Designing a minibinder against dynein light chain

The surface the binder covers on dynein light chain consists of several beta strands, nearby loops and one face of a helix. Two strands of the 92-residue minibinder pair with target strands through backbone hydrogen bonds.

Target sequence: MQQDAIDTATAAMEKHNVEKDIAAYIKQDFDRRFGTTWHVIVGRNFGSYVTHETRHFIYFYLGQMAFLIFKSG

Starting binder: PEKVEVVELPNGQELTVTVSKATITDENGNEVDVYRVRIQFDDGTSMEVDVGEGPVYIAIYDVVIVIDPEEKKIIIYIPDGDKETEVIIPLQ

All structures and outcomes here are computed, with a model's predictions standing in for binding measurements. Each candidate adds substitutions to the baseline, the best binder so far.

1. Problem: Binder Glu48 pairs with target Tyr49, while Tyr57 contacts the target's Glu19, Lys20 and Val42, and Ile58 its Ile41. What does E48L+Y57M+I58L do?

Solution: It roughly ties the baseline in silico and is set aside. The replacements keep those contacts, suggesting that these positions tolerate some variety.

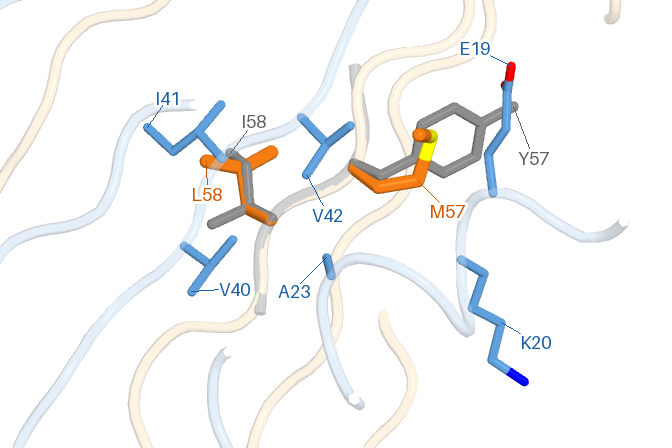
Y57M+I58L near target Glu19, Lys20, Ile41 and Val42, with old side chains gray, new ones orange and target residues blue. Throughout, dashed lines are the polar contacts of just the one model drawn; some don't hold up in repeat predictions, and the text doesn't count them.

2. Problem: On the binder, Met47 touches target Ile41, Val50 and Phe70, loop residue Gly54 has no steady partner, and Ile60 touches target His39. How does M47I+G54E+I60T fare?

Solution: This candidate outperforms in silico and becomes the baseline. Ile47 keeps the Val50 and Phe70 contacts, Glu54 meets target Arg44, and Thr60's hydroxyl hydrogen-bonds to His39. Polar groups may suit those last two partners.

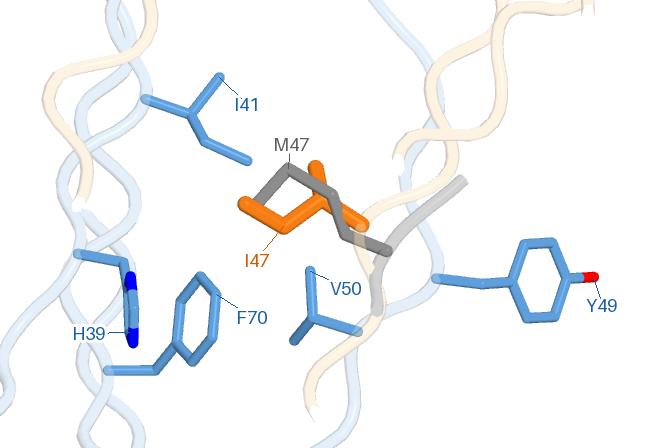
M47I beside target Ile41, Val50 and Phe70.

3. Problem: Binder Glu54 touches target Arg44, Ile58 touches Ile41, and Ala59 faces the target helix at Ala23 and Lys27. What follows from E54R+I58F+A59L?

Solution: It underperforms in silico. Phe58 adds target His39 and Phe70, and Leu59 trades Lys27 for Ala24, but Arg54 puts positive charge beside Arg44. Repulsion or crowding could be responsible.

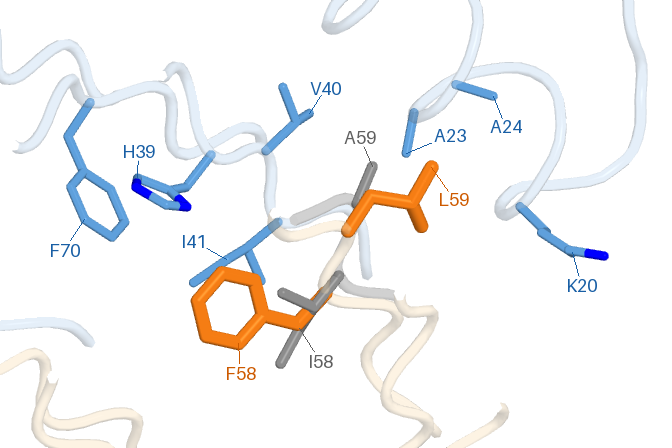
A59L+I58F near target Ala23, Ala24, Ile41 and Phe70.

4. Problem: Binder Glu48 pairs with target Tyr49, Pro55 grazes the Val42–Arg44 stretch, and loop residue Tyr61 rests on target Thr37 and His39. Does E48D+P55M+Y61D help?

Solution: No, the candidate underperforms in silico. Asp61 forms a salt bridge with target Lys27 but loses His39 and approaches the negative target Asp31, probably a poor exchange for an aromatic ring.

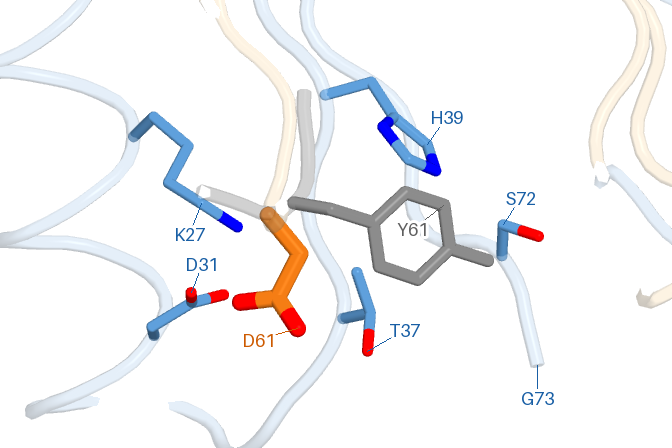
Y61D among target Lys27, Asp31, Thr37 and His39.

5. Problem: Binder Asp43 brushes target Gly73, Glu48 pairs with Tyr49, and Tyr57 covers the target's Glu19, Lys20 and Val42. What about D43R+E48D+Y57V?

Solution: Performance in silico is about level, so the baseline stays. Val57 rests only on Glu19 but keeps its backbone bond to Val42, so the ring seems dispensable. Asp48, present here too, is unlikely to explain the previous loss alone.

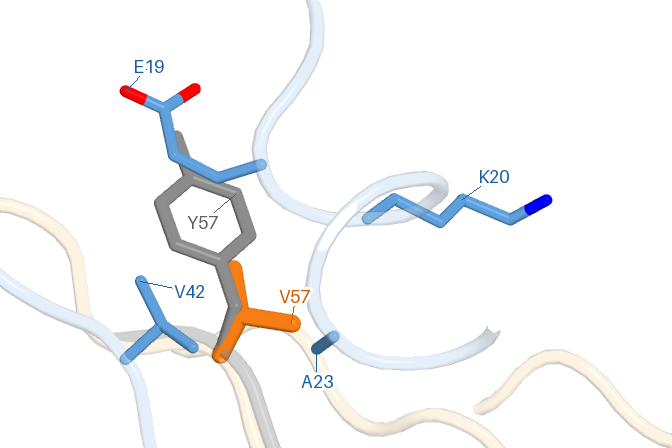
Y57V near target Glu19, Lys20 and Val42.

6. Problem: Binder Ser46 and Glu48 pair with target Thr51 and Tyr49, while binder Glu53 lacks a steady partner. Where does S46R+E48Q+E53D land?

Solution: Outperforming in silico, it becomes the baseline. Gln48 adds packing against Tyr49, and Arg46 retains one bond to Thr51. Less negative charge near the target's own Glu53 may help, though no substitution is isolated.

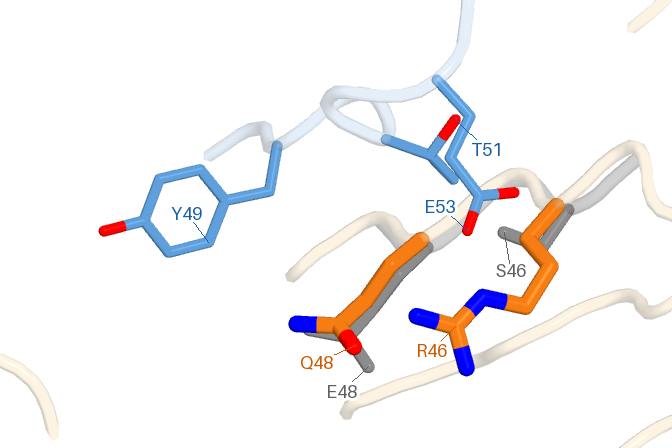
S46R+E48Q beside target Tyr49, Thr51 and Glu53.

7. Problem: Binder Arg46 bonds to target Thr51, Glu54 touches Arg44, and Glu84 forms a salt bridge with target Lys20. How does R46N+E54I+E84A compare?

Solution: In silico, it underperforms. Asn46 pairs with Thr51 and Ile54 still touches Arg44, but Ala84 loses Lys20. Removing acids beside two positive target residues is a plausible cost.

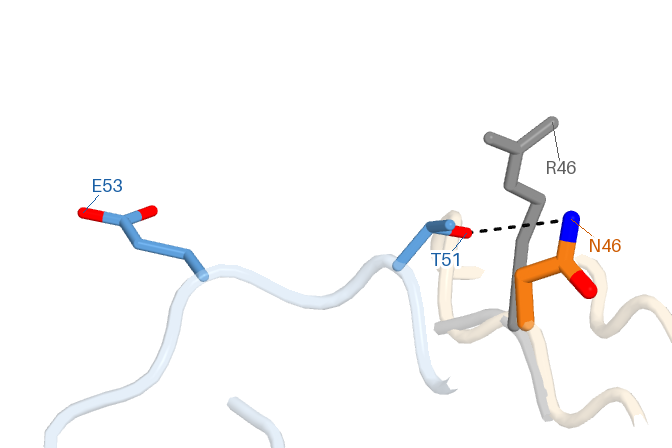
R46N near target Thr51 and Glu53.

8. Problem: Binder Val51 has no steady contact, Thr60 hydrogen-bonds to target His39, and Tyr61 covers His39 and Thr37. What comes of V51T+T60I+Y61L?

Solution: The baseline stays, as this candidate underperforms in silico. Ile60 cannot supply the hydroxyl bond, and Leu61 gives up both packing contacts, although its backbone bonds to target Lys27. The weakened hold around His39 probably matters.

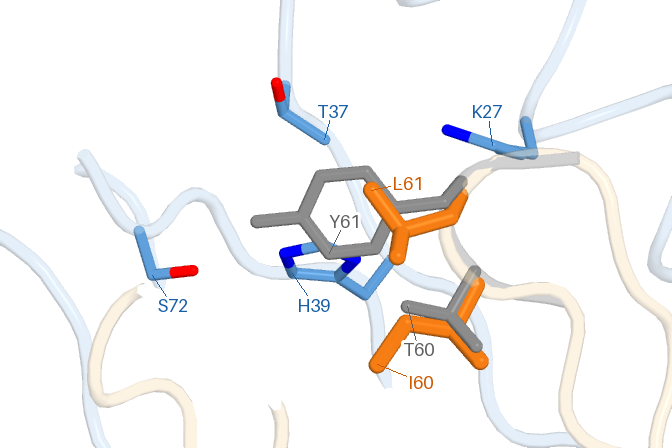
Y61L+T60I near target Lys27, Thr37 and His39.

9. Problem: Binder Ser20 has no steady partner, Arg46 bonds to target Thr51, and Val64 touches target Lys20. Is S20T+R46E+V64T an improvement?

Solution: It underperforms in silico, although Glu46 engages Thr51 more fully and Thr64 keeps Lys20. The contacts do not explain this; negative charge near target Glu53 might.

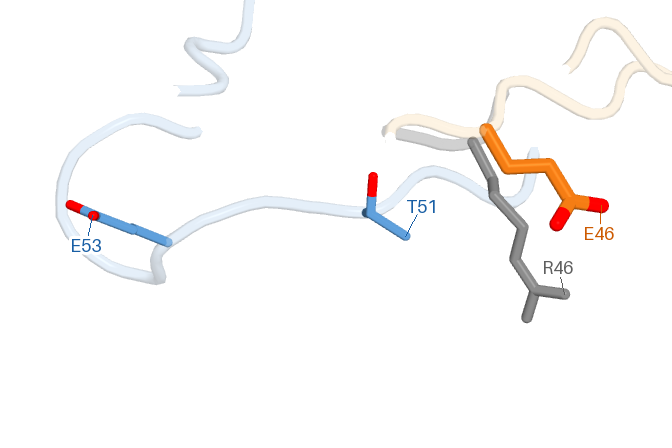
R46E beside target Thr51 and Glu53.

10. Problem: Binder Gln48 lies along target Tyr49, Ala59 faces Ala23 and Lys27, and Glu84 bridges to target Lys20. What does Q48R+A59D+E84Q bring?

Solution: The candidate underperforms in silico. Arg48 gains a hydrogen bond to Tyr49, but Gln84 loses the salt bridge, and Asp59 presses a charge against target Ala23 and Ala24, which is likely unfavorable.

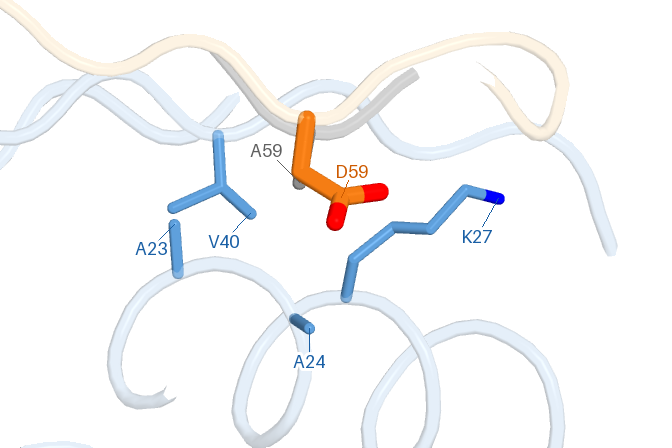
A59D against target Ala23, Ala24 and Lys27.

11. Problem: Binder Thr45 hydrogen-bonds to target Ser72, while Val56 and Ile58 rest on the target's Phe46 and Ile41. How does T45I+V56A+I58S perform?

Solution: It underperforms in silico by a wide margin. Ile45 loses the hydrogen bond, Ala56 offers Phe46 a smaller side chain, and Ser58 hardly reaches Ile41. Polar and hydrophobic anchoring probably both suffer.

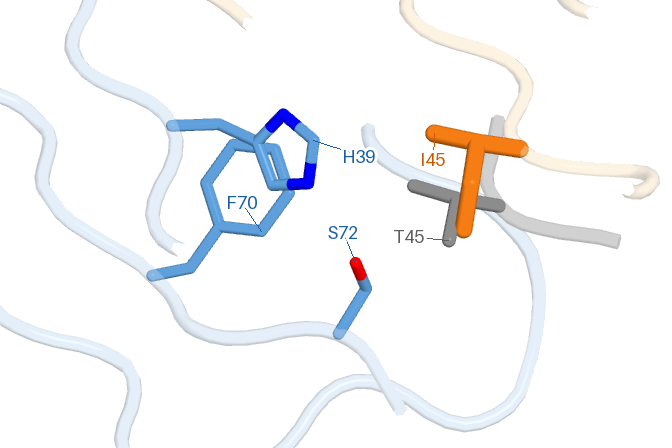
T45I near target His39, Phe70 and Ser72.

12. Problem: Binder Thr45 bonds to target Ser72, Ala59 faces the helix, and Tyr77 touches target Lys20. What happens with T45D+A59V+Y77I?

Solution: In silico, this candidate underperforms heavily. Asp45 only skims Ser72, and Lys20 loses both its contact with binder position 77 and its bridge to binder Glu84. Val59 adds target Ala24, as leucine and aspartate did, hinting that larger residues crowd the helix.

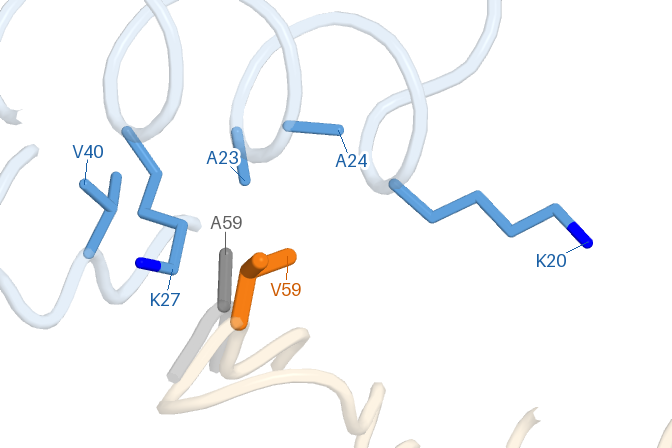
A59V against target Ala23, Ala24 and Lys27.

13. Problem: Binder Thr45, Val56 and Tyr77 touch target Ser72, Phe46 and Lys20, respectively. Does the milder chemistry of T45S+V56M+Y77Q suit them?

Solution: The combination underperforms in silico. Met56 reaches target Val50 and Gln77 hydrogen-bonds to Lys20, but Ser45 loses the Ser72 bond, and backbone bonds to target Tyr49 and Thr51 disappear. The strand pairing appears disturbed.

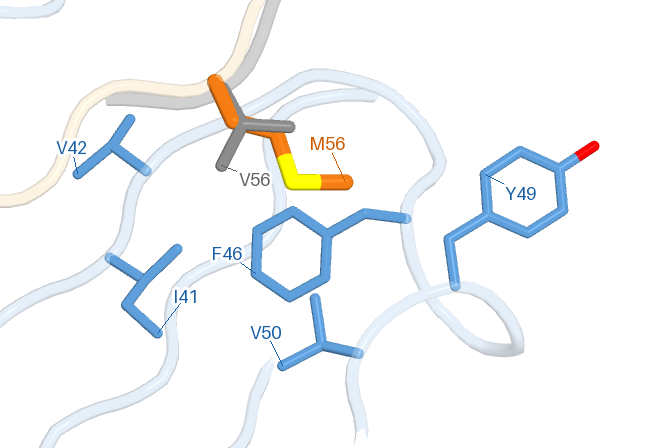
V56M near target Phe46 and Val50.

14. Problem: Binder Ile39 and Asp42 have no steady target contacts, and Val64 touches target Lys20. What is the effect of I39L+D42E+V64A?

Solution: A new baseline results, since it outperforms in silico. Ala64 keeps Lys20, which binder Val66 now also touches; binder Thr45 gains a bond to the target's Gly73 backbone, and Ile47 reaches target His39. The smaller alanine may allow a closer fit.

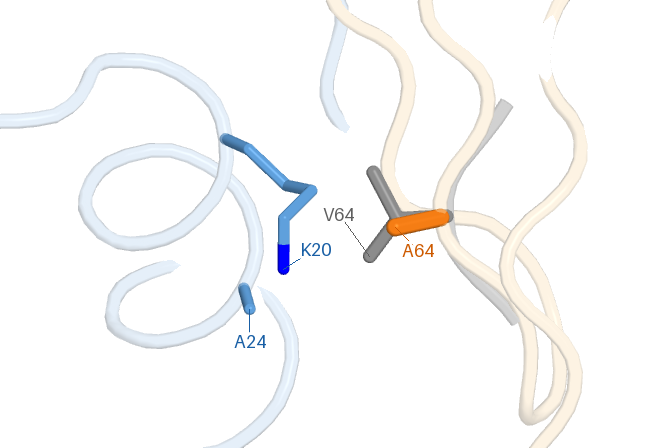
V64A beside target Lys20 and Ala24.

15. Problem: Binder Thr45 bonds to target Ser72 and Gly73, Pro55 grazes the Val42–Arg44 stretch, and Tyr57 covers target Glu19, Lys20 and Val42. How does T45Y+P55T+Y57G do?

Solution: It underperforms in silico. Tyr45 spreads over target His39, Val50 and Phe70 but loses both hydrogen bonds and seemingly displaces binder Ile47. Thr55 reaches Glu19, while Gly57 keeps only its backbone bond. Added bulk is apparently no replacement for threonine's fit.

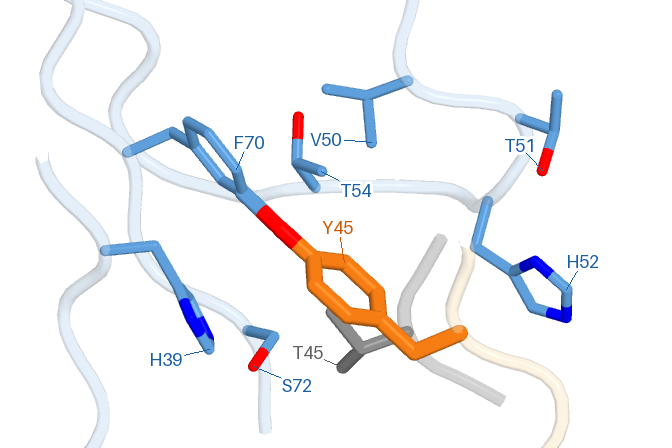
T45Y near target His39, Val50, Phe70 and Ser72.

16. Problem: Binder Pro1, at the chain's start, and strand residues Glu14 and Ile24 make no steady target contacts. Does P1G+E14R+I24V matter?

Solution: It outperforms in silico and is kept. None of the new residues steadily touches the target, and the only gain, binder Asp50 against target Gly47, leaves the result largely unexplained.

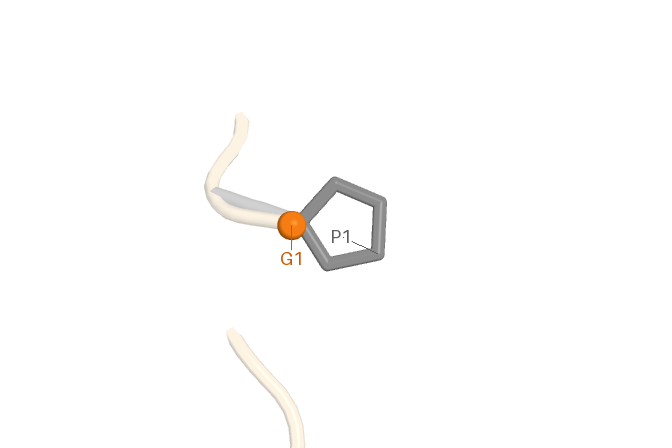
P1G, with no target residue close enough to draw.

Candidate 16 is the best overall and also carries the substitutions of candidates 2, 6 and 14. It far outperforms the starting design in silico, with a confidently predicted interface.

Final binder: GEKVEVVELPNGQRLTVTVSKATVTDENGNEVDVYRVRLQFEDGTRIQVDVGDEPVYIATYDVAIVIDPEEKKIIIYIPDGDKETEVIIPLQ

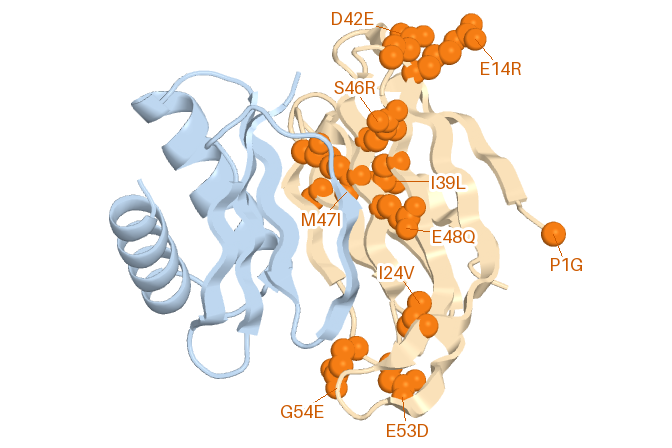
The final complex, target pale blue and binder pale orange, with side chains that differ from the start as orange spheres.

What does this target want? Substitutions always came in groups, so individual preferences are inferences. The predictions favor backbone pairing from binder positions 46, 48 and 50 to target Thr51, Tyr49 and Gly47, and from 57 and 59 to target Val42 and Val40. They favor medium hydrophobic side chains at binder 47, 49, 56 and 58, covering target Ile41, Phe46, Val50 and Phe70.

Around that core, the favored binder residues are Thr45 for target Ser72 and Gly73, Thr60 and Tyr61 for His39, Glu54 for Arg44, and Ala64, Tyr77 and Glu84 for Lys20. Arg46 and Gln48 suit the strand edge, and position 57 tolerates methionine or valine. The predictions argue against enlarging Ala59, replacing Thr45, putting a small polar residue at 58, losing the Lys20 salt bridge, or placing like charges beside target Asp31, Arg44 or Glu53.